Biochemist: The target is a peptidyl-prolyl cis-trans isomerase from Sorghum bicolor, or possibly one domain of it: MAVNPRVFLDITIGGIQQDRVEIDLYRDEVPLVAENFRILCTKDRPVSFKDSIFPYIIRDLVCQGGNLKERDGTRFGTIYGDKFPDVEMSGRRHRPFDLITAHAVPKIPRKHTGPYPYTCGSQFFICFKAAPIFDDQHVVFGTVATGRKTVLNMSAAGSCSGIPTQVVKVVDCGQIW

The starting design is a 63-residue minibinder: MSEEEIRQYVKGLRHLYTIVYQSDNPEEEKVRELLRKAPGWLKEIMGFSDEDMELLFELMLEN

Predicted complex (target, then binder):
């Protein structure tokens, strides 16, 4: 019986190391989305979250990470290429500290069980609050298990416009189990 | 909340929209859907007053 994986992000805010953020991934519910995130935590650059930043943080609402680029400056899609493979919606409603896909899915019924084209790239959100804007159009694929104080510190480094007041950077990442 | 803070939130919400829909120029229908959802959660979750909401709607629709 395979257990859902746990990954980590080590974060600096304005160059200051924070407590490790550990994330449980819901591989049992959304295996392709969760596996994409897990592998991007374990690969070497440029196709890794290592050294990536959170360039967009709306204080008390949401932060966005996972902006990866190929060596030619083009946006990296997924470990599966430009098209995202079949993904089931988890049926979960997002909660504070949940990880969700950044891109909206097409308006598909919540109980849909079939392919979801272009539902994920490398970009993801970490939710600071539950907000209706994300309901029914984003896949919940993980949650912050420990290090929630670091996530709150990331929120405090955000702004109303989403431009961070300090650089929020992933300085290391990997898999715990 | 000050008018400048509201203007910054307008910029933030528009940018969030471009990320969510992967477009610098989202369809008008999607913008209107965002505006329809904004009053409830901005007031309840972020603490916007009715006056703040009126200004936000005015600024979001100026484009």
């Amino acid at each position: 019986m395979a257990v859902n994986p746990r990954v980590f992000l080590d974060i600096t805010i304005g160059g200051i190391q924070q407590d490790r953020v550990e994330i449980d991934l819901y591989r049992d519910e959304v295996p392709l989305v969760a596996e994409n995130f897990r592998i991007l935590c374990t690969k070497d650059r440029p196709v890794s979250f290592k050294d990536s930043i959170f360039p967009y943080i709306i204080r008390d609402l949401v932060c966005q990470g996972g902006n990866l680029k190929e060596r030619d400056g083009t946006r990296f899609g997924t470990i599966y290429g430009d098209k995202f493979p079949d993904v089931e919606m988890s049926g979960r409603r997002h909660r504070p500290f949940d990880l969700i896909t950044a891109h909206a899915v097409p308006k598909i019924p919540r109980k849909h069980t079939g392919p979801y084209p272009y539902t994920c790239g490398s970009q993801f959100f970490i939710c600071f609050k539950a907000a209706p804007i994300f309901d029914d159009q984003h896949v919940v694929f993980g949650t912050v298990a420990t290090g929630r104080k670091t996530v709150l510190n990331m929120s405090a480094a955000g702004s109303c416009s989403g431009i961070p007041t300090q650089v929020v950077k992933v300085v290391d990442c990997g898999q715990i189990w | 909340m000050s008018e400048e803070e509201i203007r910054q939130y307008v910029k933030g919400l528009r940018h969030l929209y471009t990320i969510v829909y992967q477009s610098d120029n989202p369809e008008e229908e999607k913008v209107r859907e965002l505006l329809r959802k904004a009053p409830g959660w901005l007031k309840e979750i972020m603490g916007f007053s009715d006056e703040d909401m009126e200004l936000l709607f005015e600024l979001m629709l100026e484009n």

How does it sit?

Structural biologist: Every structure and effect here is a computational prediction, with no lab measurement behind it. Residues we mention below position 50 are the binder's; higher ones are the target's. The binder's first helix runs from target C160 and S161 across Y56 and F125 to A104, and the following loop reaches H103. Its second helix meets K107, I133, P132 and L61. This design is our first incumbent, the best so far, on which variants are built.

Biochemist: Take Q to R at position 8, Y to Q at position 21 and I to V at position 45. Does that enhance affinity, reduce it or neither?

Structural biologist: It is predicted to reduce it sharply. In the incumbent, Q8 rests on target C160 and S161, Y21 hydrogen-bonds to Q137, and I45 lies against K129. The variant has no reliable placement, so I can't separate the replacements.

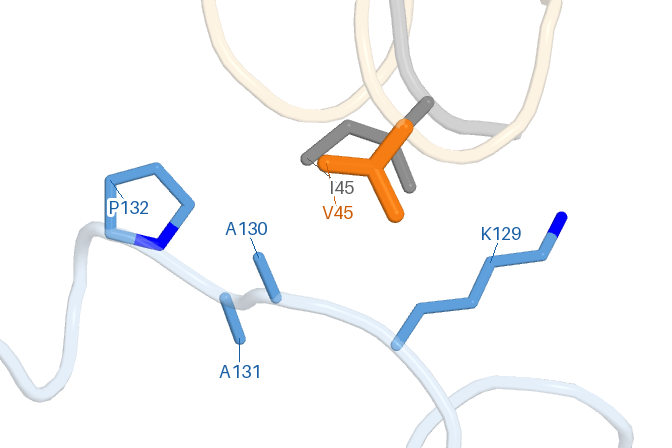
I to V at position 45 near target K129 and P132, with the old side chain gray, the new one orange and target residues blue. Throughout, dashed lines are the polar contacts of just the one model drawn; the text goes by what most predictions agree on, which may be fewer bonds.

Biochemist: On the second helix, L to F at position 34, A to M at position 38 and M to Q at position 46. Worth it?

Structural biologist: Probably, yes. A large gain in binding is predicted, and this becomes the incumbent. F34 keeps leucine's contact with target I133, M38 reaches L61 where alanine had no steady partner, and Q46 only grazes D60, which methionine lay against. The binder shifts, gaining hydrogen bonds from G12 to S161 and H15 to Q64, but losing V20's backbone bond to A104. Fuller hydrophobic packing may help, though no replacement is isolated.

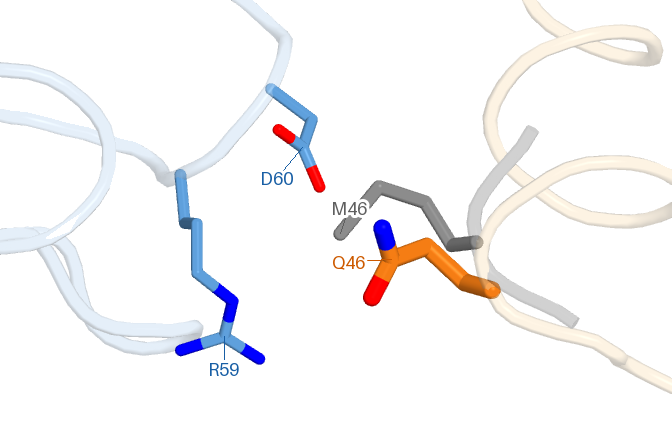
M to Q at position 46 beside target R59 and D60, with the old binder laid onto the new pose.

Biochemist: Where does L to H at position 16 with I to K at position 19 land relative to the incumbent?

Structural biologist: Far below it in predicted binding, with no trustworthy pose. Both first-helix residues lie on target F125, and L16 also touches F134. Those aromatic rings probably make poor neighbors for polar or charged groups.

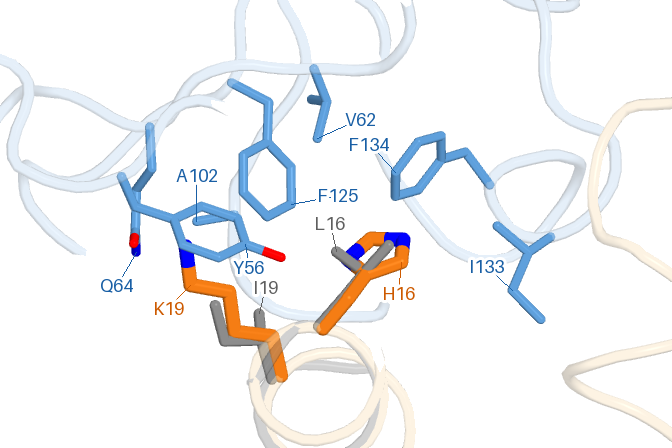
L to H at position 16 and I to K at position 19, overlaid on the earlier pose near target F125 and F134.

Biochemist: True or false: with K to D at position 11, F to K at position 34 and K to L at position 37, predicted binding weakens.

Structural biologist: True, greatly. D11 largely loses lysine's contact with target S161, while L37 stays on P132 and I133. K34 adds hydrogen bonds to Q137 and the I133 backbone, but the G12 bond to S161 disappears. A charge beside hydrophobic I133 may cost more than those new bonds repay.

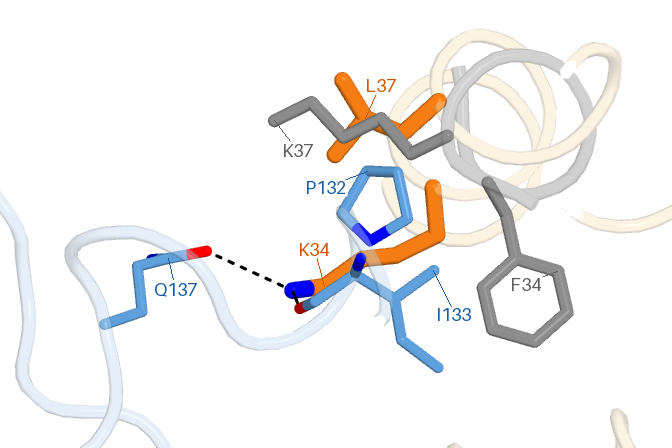
K to L at position 37 and F to K at position 34, with target P132, I133 and Q137.

Biochemist: Judge V to I at position 20 with P to E at position 39. Does binding drop?

Structural biologist: No, it is predicted to climb, and this is the new incumbent. V20 only skims the target, whereas I20 settles against F125, F134 and H138 and restores the backbone bond to A104. The extra carbon plausibly fills a hydrophobic hollow. Position 39 makes no steady contact either way, but removing proline could stabilize the second helix, so either might contribute.

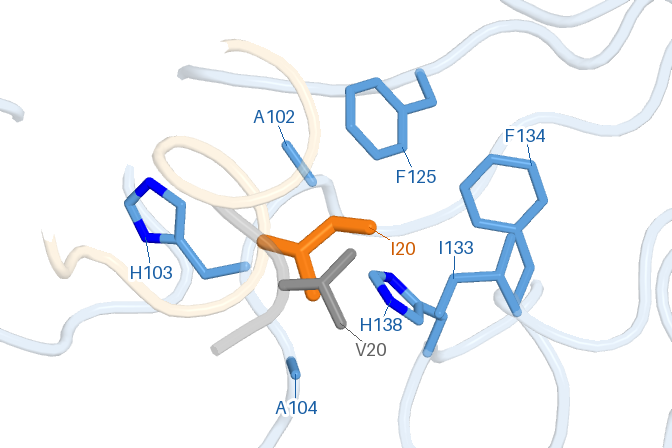
V to I at position 20 among target A104, F125, F134 and H138.

Biochemist: How would you classify G to A at position 12, Q to K at position 22 and G to R at position 40?

Structural biologist: As affinity-reducing, by prediction. A12 keeps glycine's backbone bonds to target Y56 and S161 and adds contact with I58. In the loop, K22 stays on H103 and also bonds to the Y118 backbone. Position 40 remains out of steady contact. W41 loses its packing on D60, but the contacts don't clearly explain the decline.

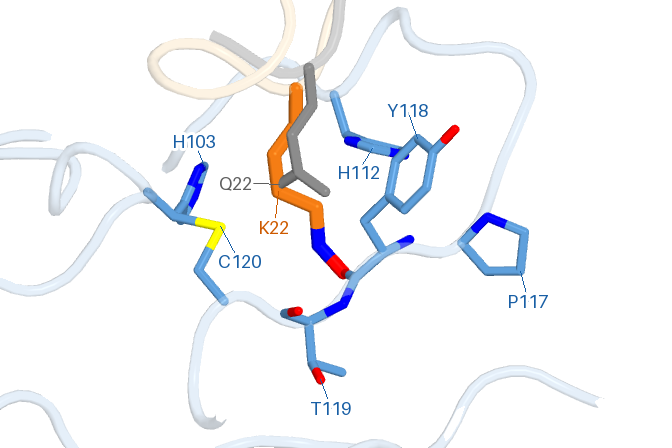
Q to K at position 22 near target H103, Y118 and T119.

Biochemist: Is K to R at position 11 with H to R at position 15 worth having?

Structural biologist: Probably. Binding is predicted to improve, so both enter the incumbent. On the first helix, R15 lies on target Y56 as histidine did, while R11 has less contact with S161 than lysine had. I20 gains packing on A104. Arginine can stack well on aromatic rings, but these small changes leave the gain largely unexplained.

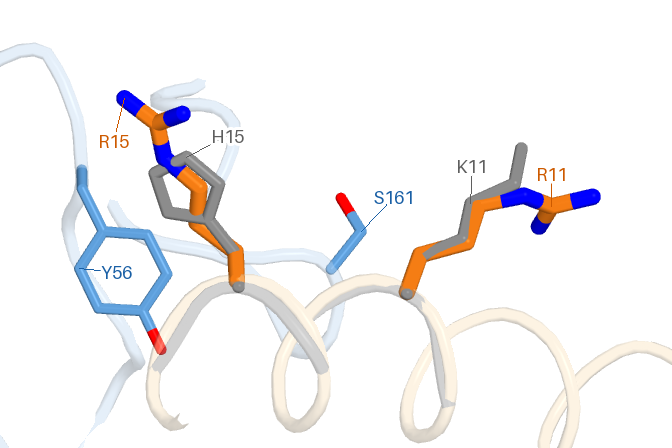
H to R at position 15 and K to R at position 11, with target Y56 and S161.

Biochemist: Where does G to D at position 12 with K to F at position 37 land?

Structural biologist: Far below the incumbent in predicted binding, and without a dependable pose. K37 normally lies across target P132 and I133. G12 brings its backbone close to Y56 and S161, so I suspect an aspartate is hard to accommodate there.

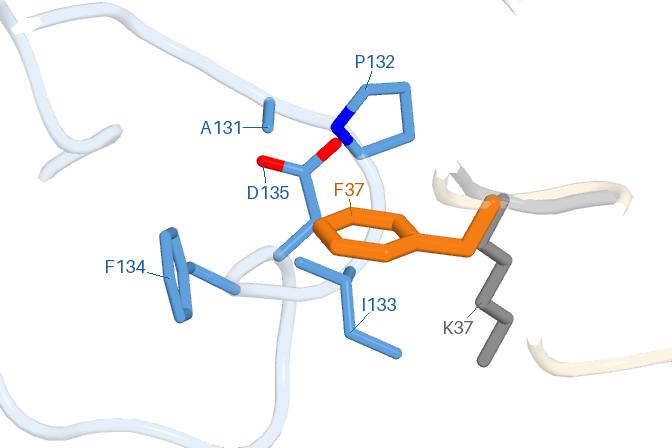
K to F at position 37, overlaid on the earlier pose near target P132 and I133.

Biochemist: True or false: E to N at position 5, I to L at position 20 and Q to E at position 22 lower predicted binding.

Structural biologist: True. N5 loses a marginal contact with target C160, and E22 loses glutamine's hydrogen bond to H103. L20 keeps F125 and reaches I133, but gives up A104, F134 and H138. Leucine is isoleucine's size with a different branch point, so shape may matter here.

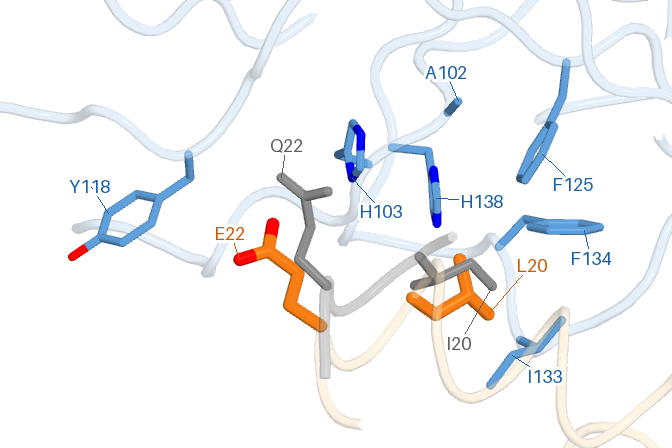
I to L at position 20 and Q to E at position 22, with target H103, F125 and I133.

Biochemist: Judge Q to I at position 8 with R to Y at position 15. Does binding fall?

Structural biologist: Yes, steeply in the prediction. Y15 keeps target Y56 and adds hydrogen bonds to Q64 and N67. However, I8 loses C160 and only brushes S161, the G12 bond to S161 goes, and I19 leaves Y56. The new bonds may come at the expense of the first helix's seating.

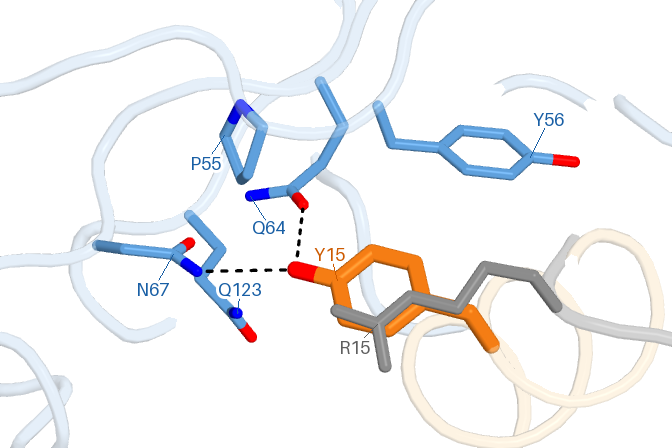
R to Y at position 15 near target Y56, Q64 and N67.

Biochemist: Classify Y to K at position 9 with Q to E at position 22.

Structural biologist: Strongly affinity-reducing, as modelled, with no convincing placement. In the incumbent, Y9 covers target C160 and Q22 bonds to H103. The earlier E22 variant still had a pose, which casts suspicion on trading the ring for a charge at position 9, without proving it.

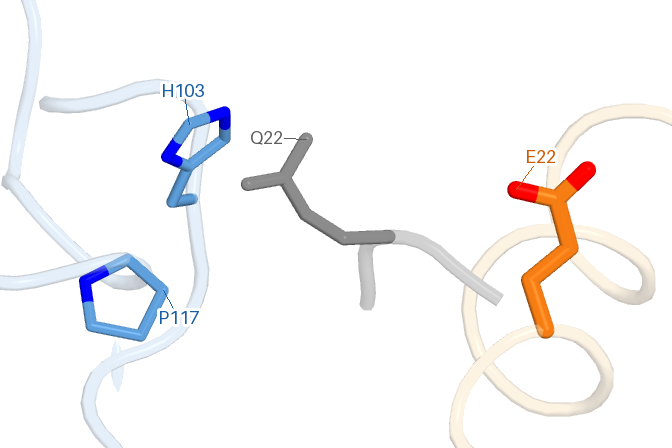
Q to E at position 22, overlaid on the earlier pose beside target H103 and P117.

Biochemist: What about L to Q at position 16 with W to F at position 41? Worth it?

Structural biologist: Probably not; binding is predicted to plunge, and the pose is uncertain. L16 normally sits on target Y56 and F125, an unpromising place for an amide. On the second helix, W41 spans I58, D60 and L61 and bonds to the D60 backbone. Phenylalanine is smaller and lacks the ring NH.

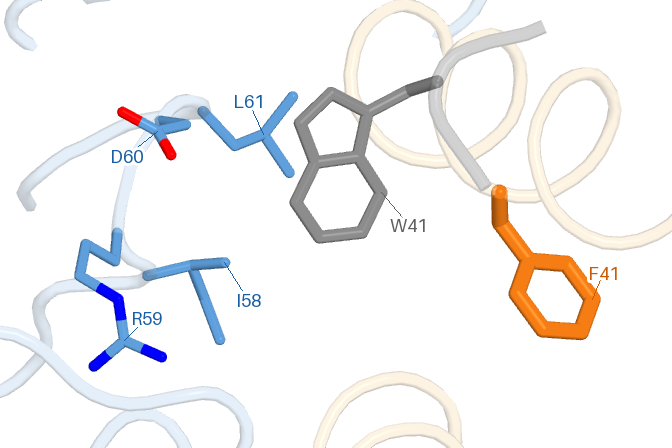
W to F at position 41, overlaid on the earlier pose near target I58, D60 and L61.

Biochemist: Where does R to Y at position 11 with L to Y at position 16 land?

Structural biologist: Below the incumbent in predicted binding. Y11 engages target S161 more than arginine did and reaches I163. Y16 extends beyond leucine's partners to I133, F134 and H138. But the binder shifts, I19 leaves Y56 and Q64, and I20 loses its bond to A104. The larger ring may displace its neighbors.

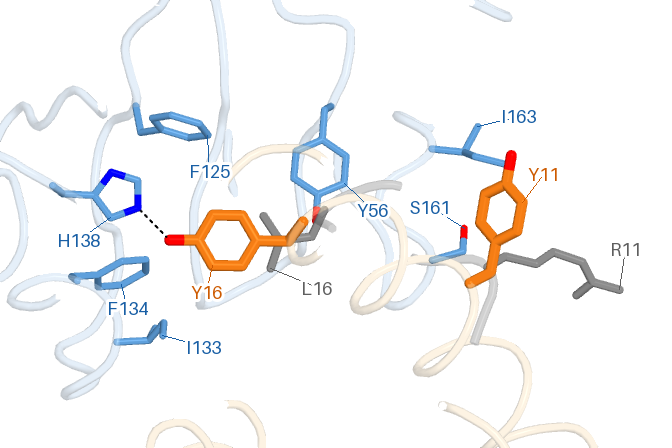
L to Y at position 16 and R to Y at position 11, with target Y56, F125, H138 and I163.

Biochemist: True or false: I to V at position 20 with W to F at position 41 is expected to bind less well.

Structural biologist: True, much less well, with no credible pose. This shrinks the side chains facing target F125 and L61. Earlier designs sit on the target with V20, whereas neither F41 variant does, so I suspect the lost tryptophan.

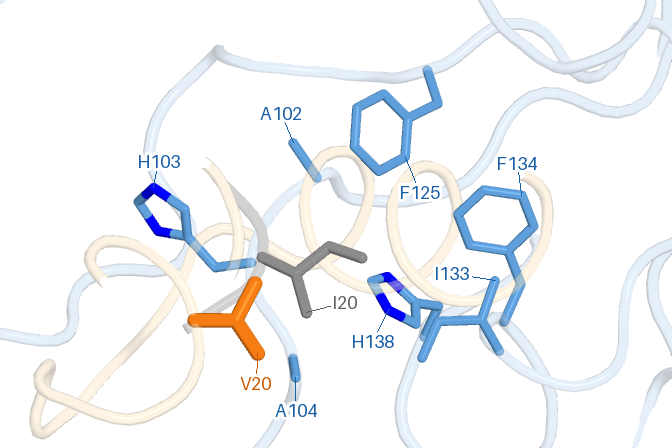
I to V at position 20, overlaid on the earlier pose near target A104, F125 and H138.

Biochemist: Judge Q to L at position 8, K to Y at position 37 and W to L at position 41. Does binding drop?

Structural biologist: Yes, a large drop is predicted. L8 only grazes target C160 and S161, while Y37 retains P132 and I133. L41 touches A131 but loses all of tryptophan's partners, again suggesting this spot needs the large ring.

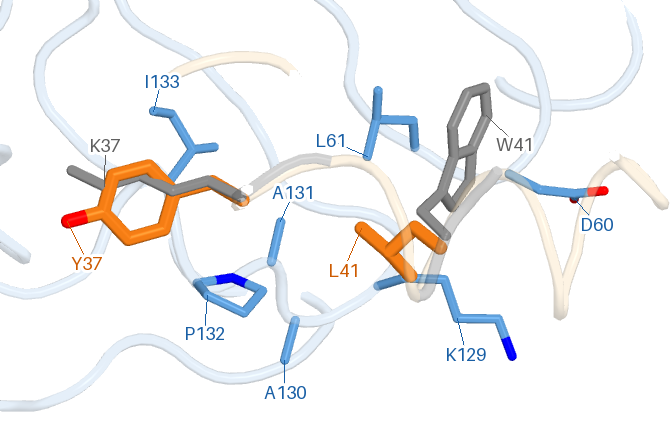
W to L at position 41 and K to Y at position 37, with target L61, A131, P132 and I133.

Biochemist: Classify Y to A at position 9 with K to M at position 37.

Structural biologist: Affinity-reducing, in the prediction. M37 keeps lysine's contacts with target P132 and I133. A9 hardly reaches C160, and Q8 loses that cysteine too, so uncovering it may be the cost.

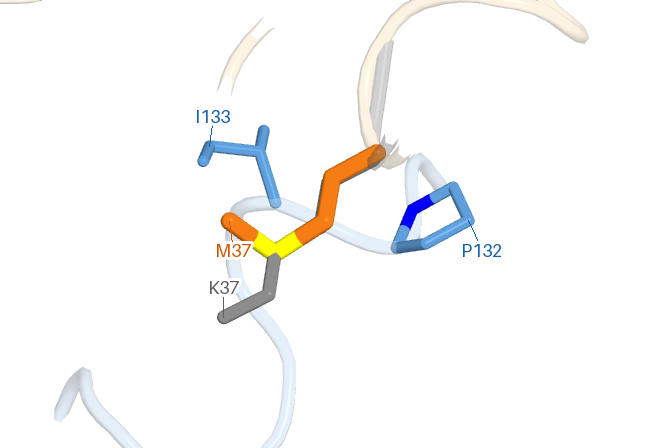
K to M at position 37 against target P132 and I133.

Biochemist: Is G to I at position 12 with E to Y at position 33 worth it?

Structural biologist: Probably not; binding is predicted to fall a long way. I12 presses against target Y56, I58, C160 and S161 but loses the backbone bond to S161, consistent with crowding. On the second helix, Y33 gives up glutamate's salt bridge to K107 for glancing contacts. Either could hurt.

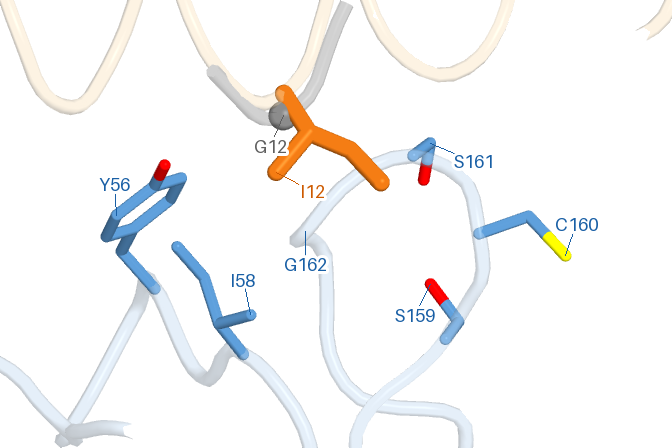
G to I at position 12 among target Y56, I58, C160 and S161.

Biochemist: Where does Q to L at position 8 with L to M at position 16 land?

Structural biologist: Below the incumbent, by prediction. L8 keeps target C160 but loses S161, and M16 keeps Y56 but loses F125. Flexible methionine may fill this space less snugly than branched leucine.

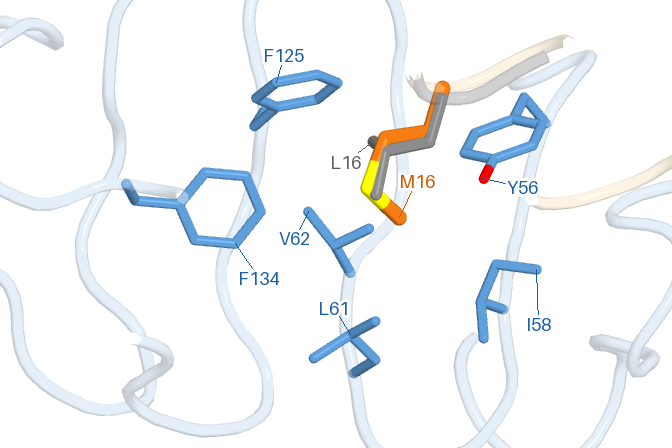
L to M at position 16 near target Y56 and F125.

Biochemist: True or false: R to H at position 15 with I to T at position 19 weakens predicted binding.

Structural biologist: True, severely, and no reliable pose emerges. R15 normally lies on target Y56, and I19 on Y56, Q64 and F125. Earlier designs accommodate H15, so smaller, more polar threonine is the likelier cause.

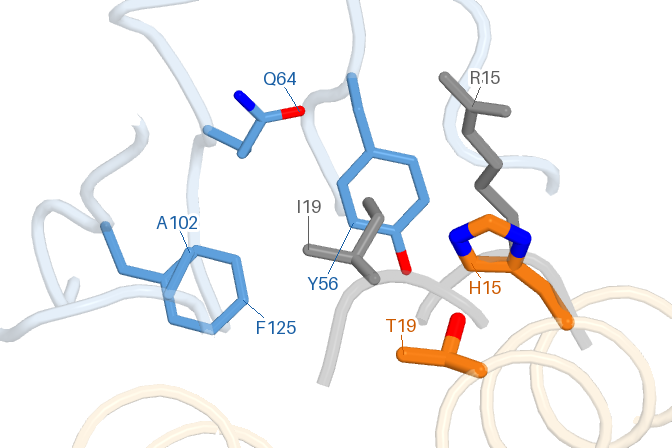
I to T at position 19 and R to H at position 15, overlaid on the earlier pose near target Y56, Q64 and F125.

Biochemist: Which design comes out best overall?

Structural biologist: The incumbent carrying R11, R15, I20, F34, M38, E39 and Q46. Its modelled interface is confident, and it is predicted to bind far better than the start: MSEEEIRQYVRGLRRLYTIIYQSDNPEEEKVREFLRKMEGWLKEIQGFSDEDMELLFELMLEN

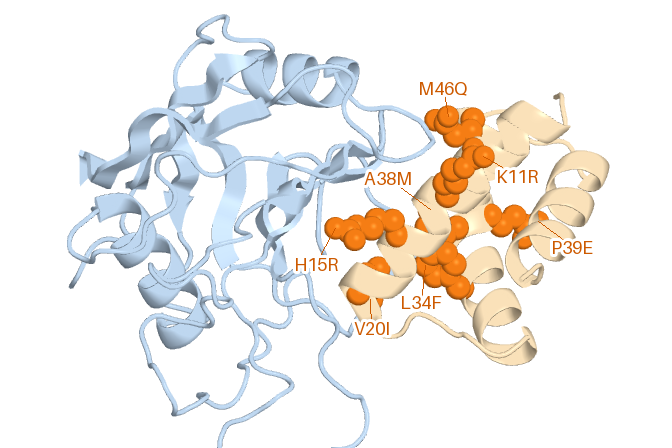
The final complex, with the target pale blue, the binder pale orange and side chains that differ from the start as orange spheres.

Biochemist: So what does this target want from a binder?

Structural biologist: Since replacements always come in groups, each preference is an inference. The predictions favor branched hydrophobic side chains on the first helix: L16 and I19 over target Y56 and F125, and I20 against F125, F134 and H138, with its backbone bonded to A104. They favor glycine at position 12, where the helix approaches S161, along with Q8 and Y9 covering C160 and R15 on Y56. On the second helix, they favor F34 and M38 against I133 and L61, W41 spanning I58 to L61, and K37 across P132 and I133. E33 and the loop's Q22 supply polar links to K107 and H103.

The predictions argue against polar or oversized residues at position 16, polar ones at 19, a charge at 34, any side chain at 12 and a smaller one at 41. Extra contacts tend not to pay when the first helix loses its backbone bonds to the target.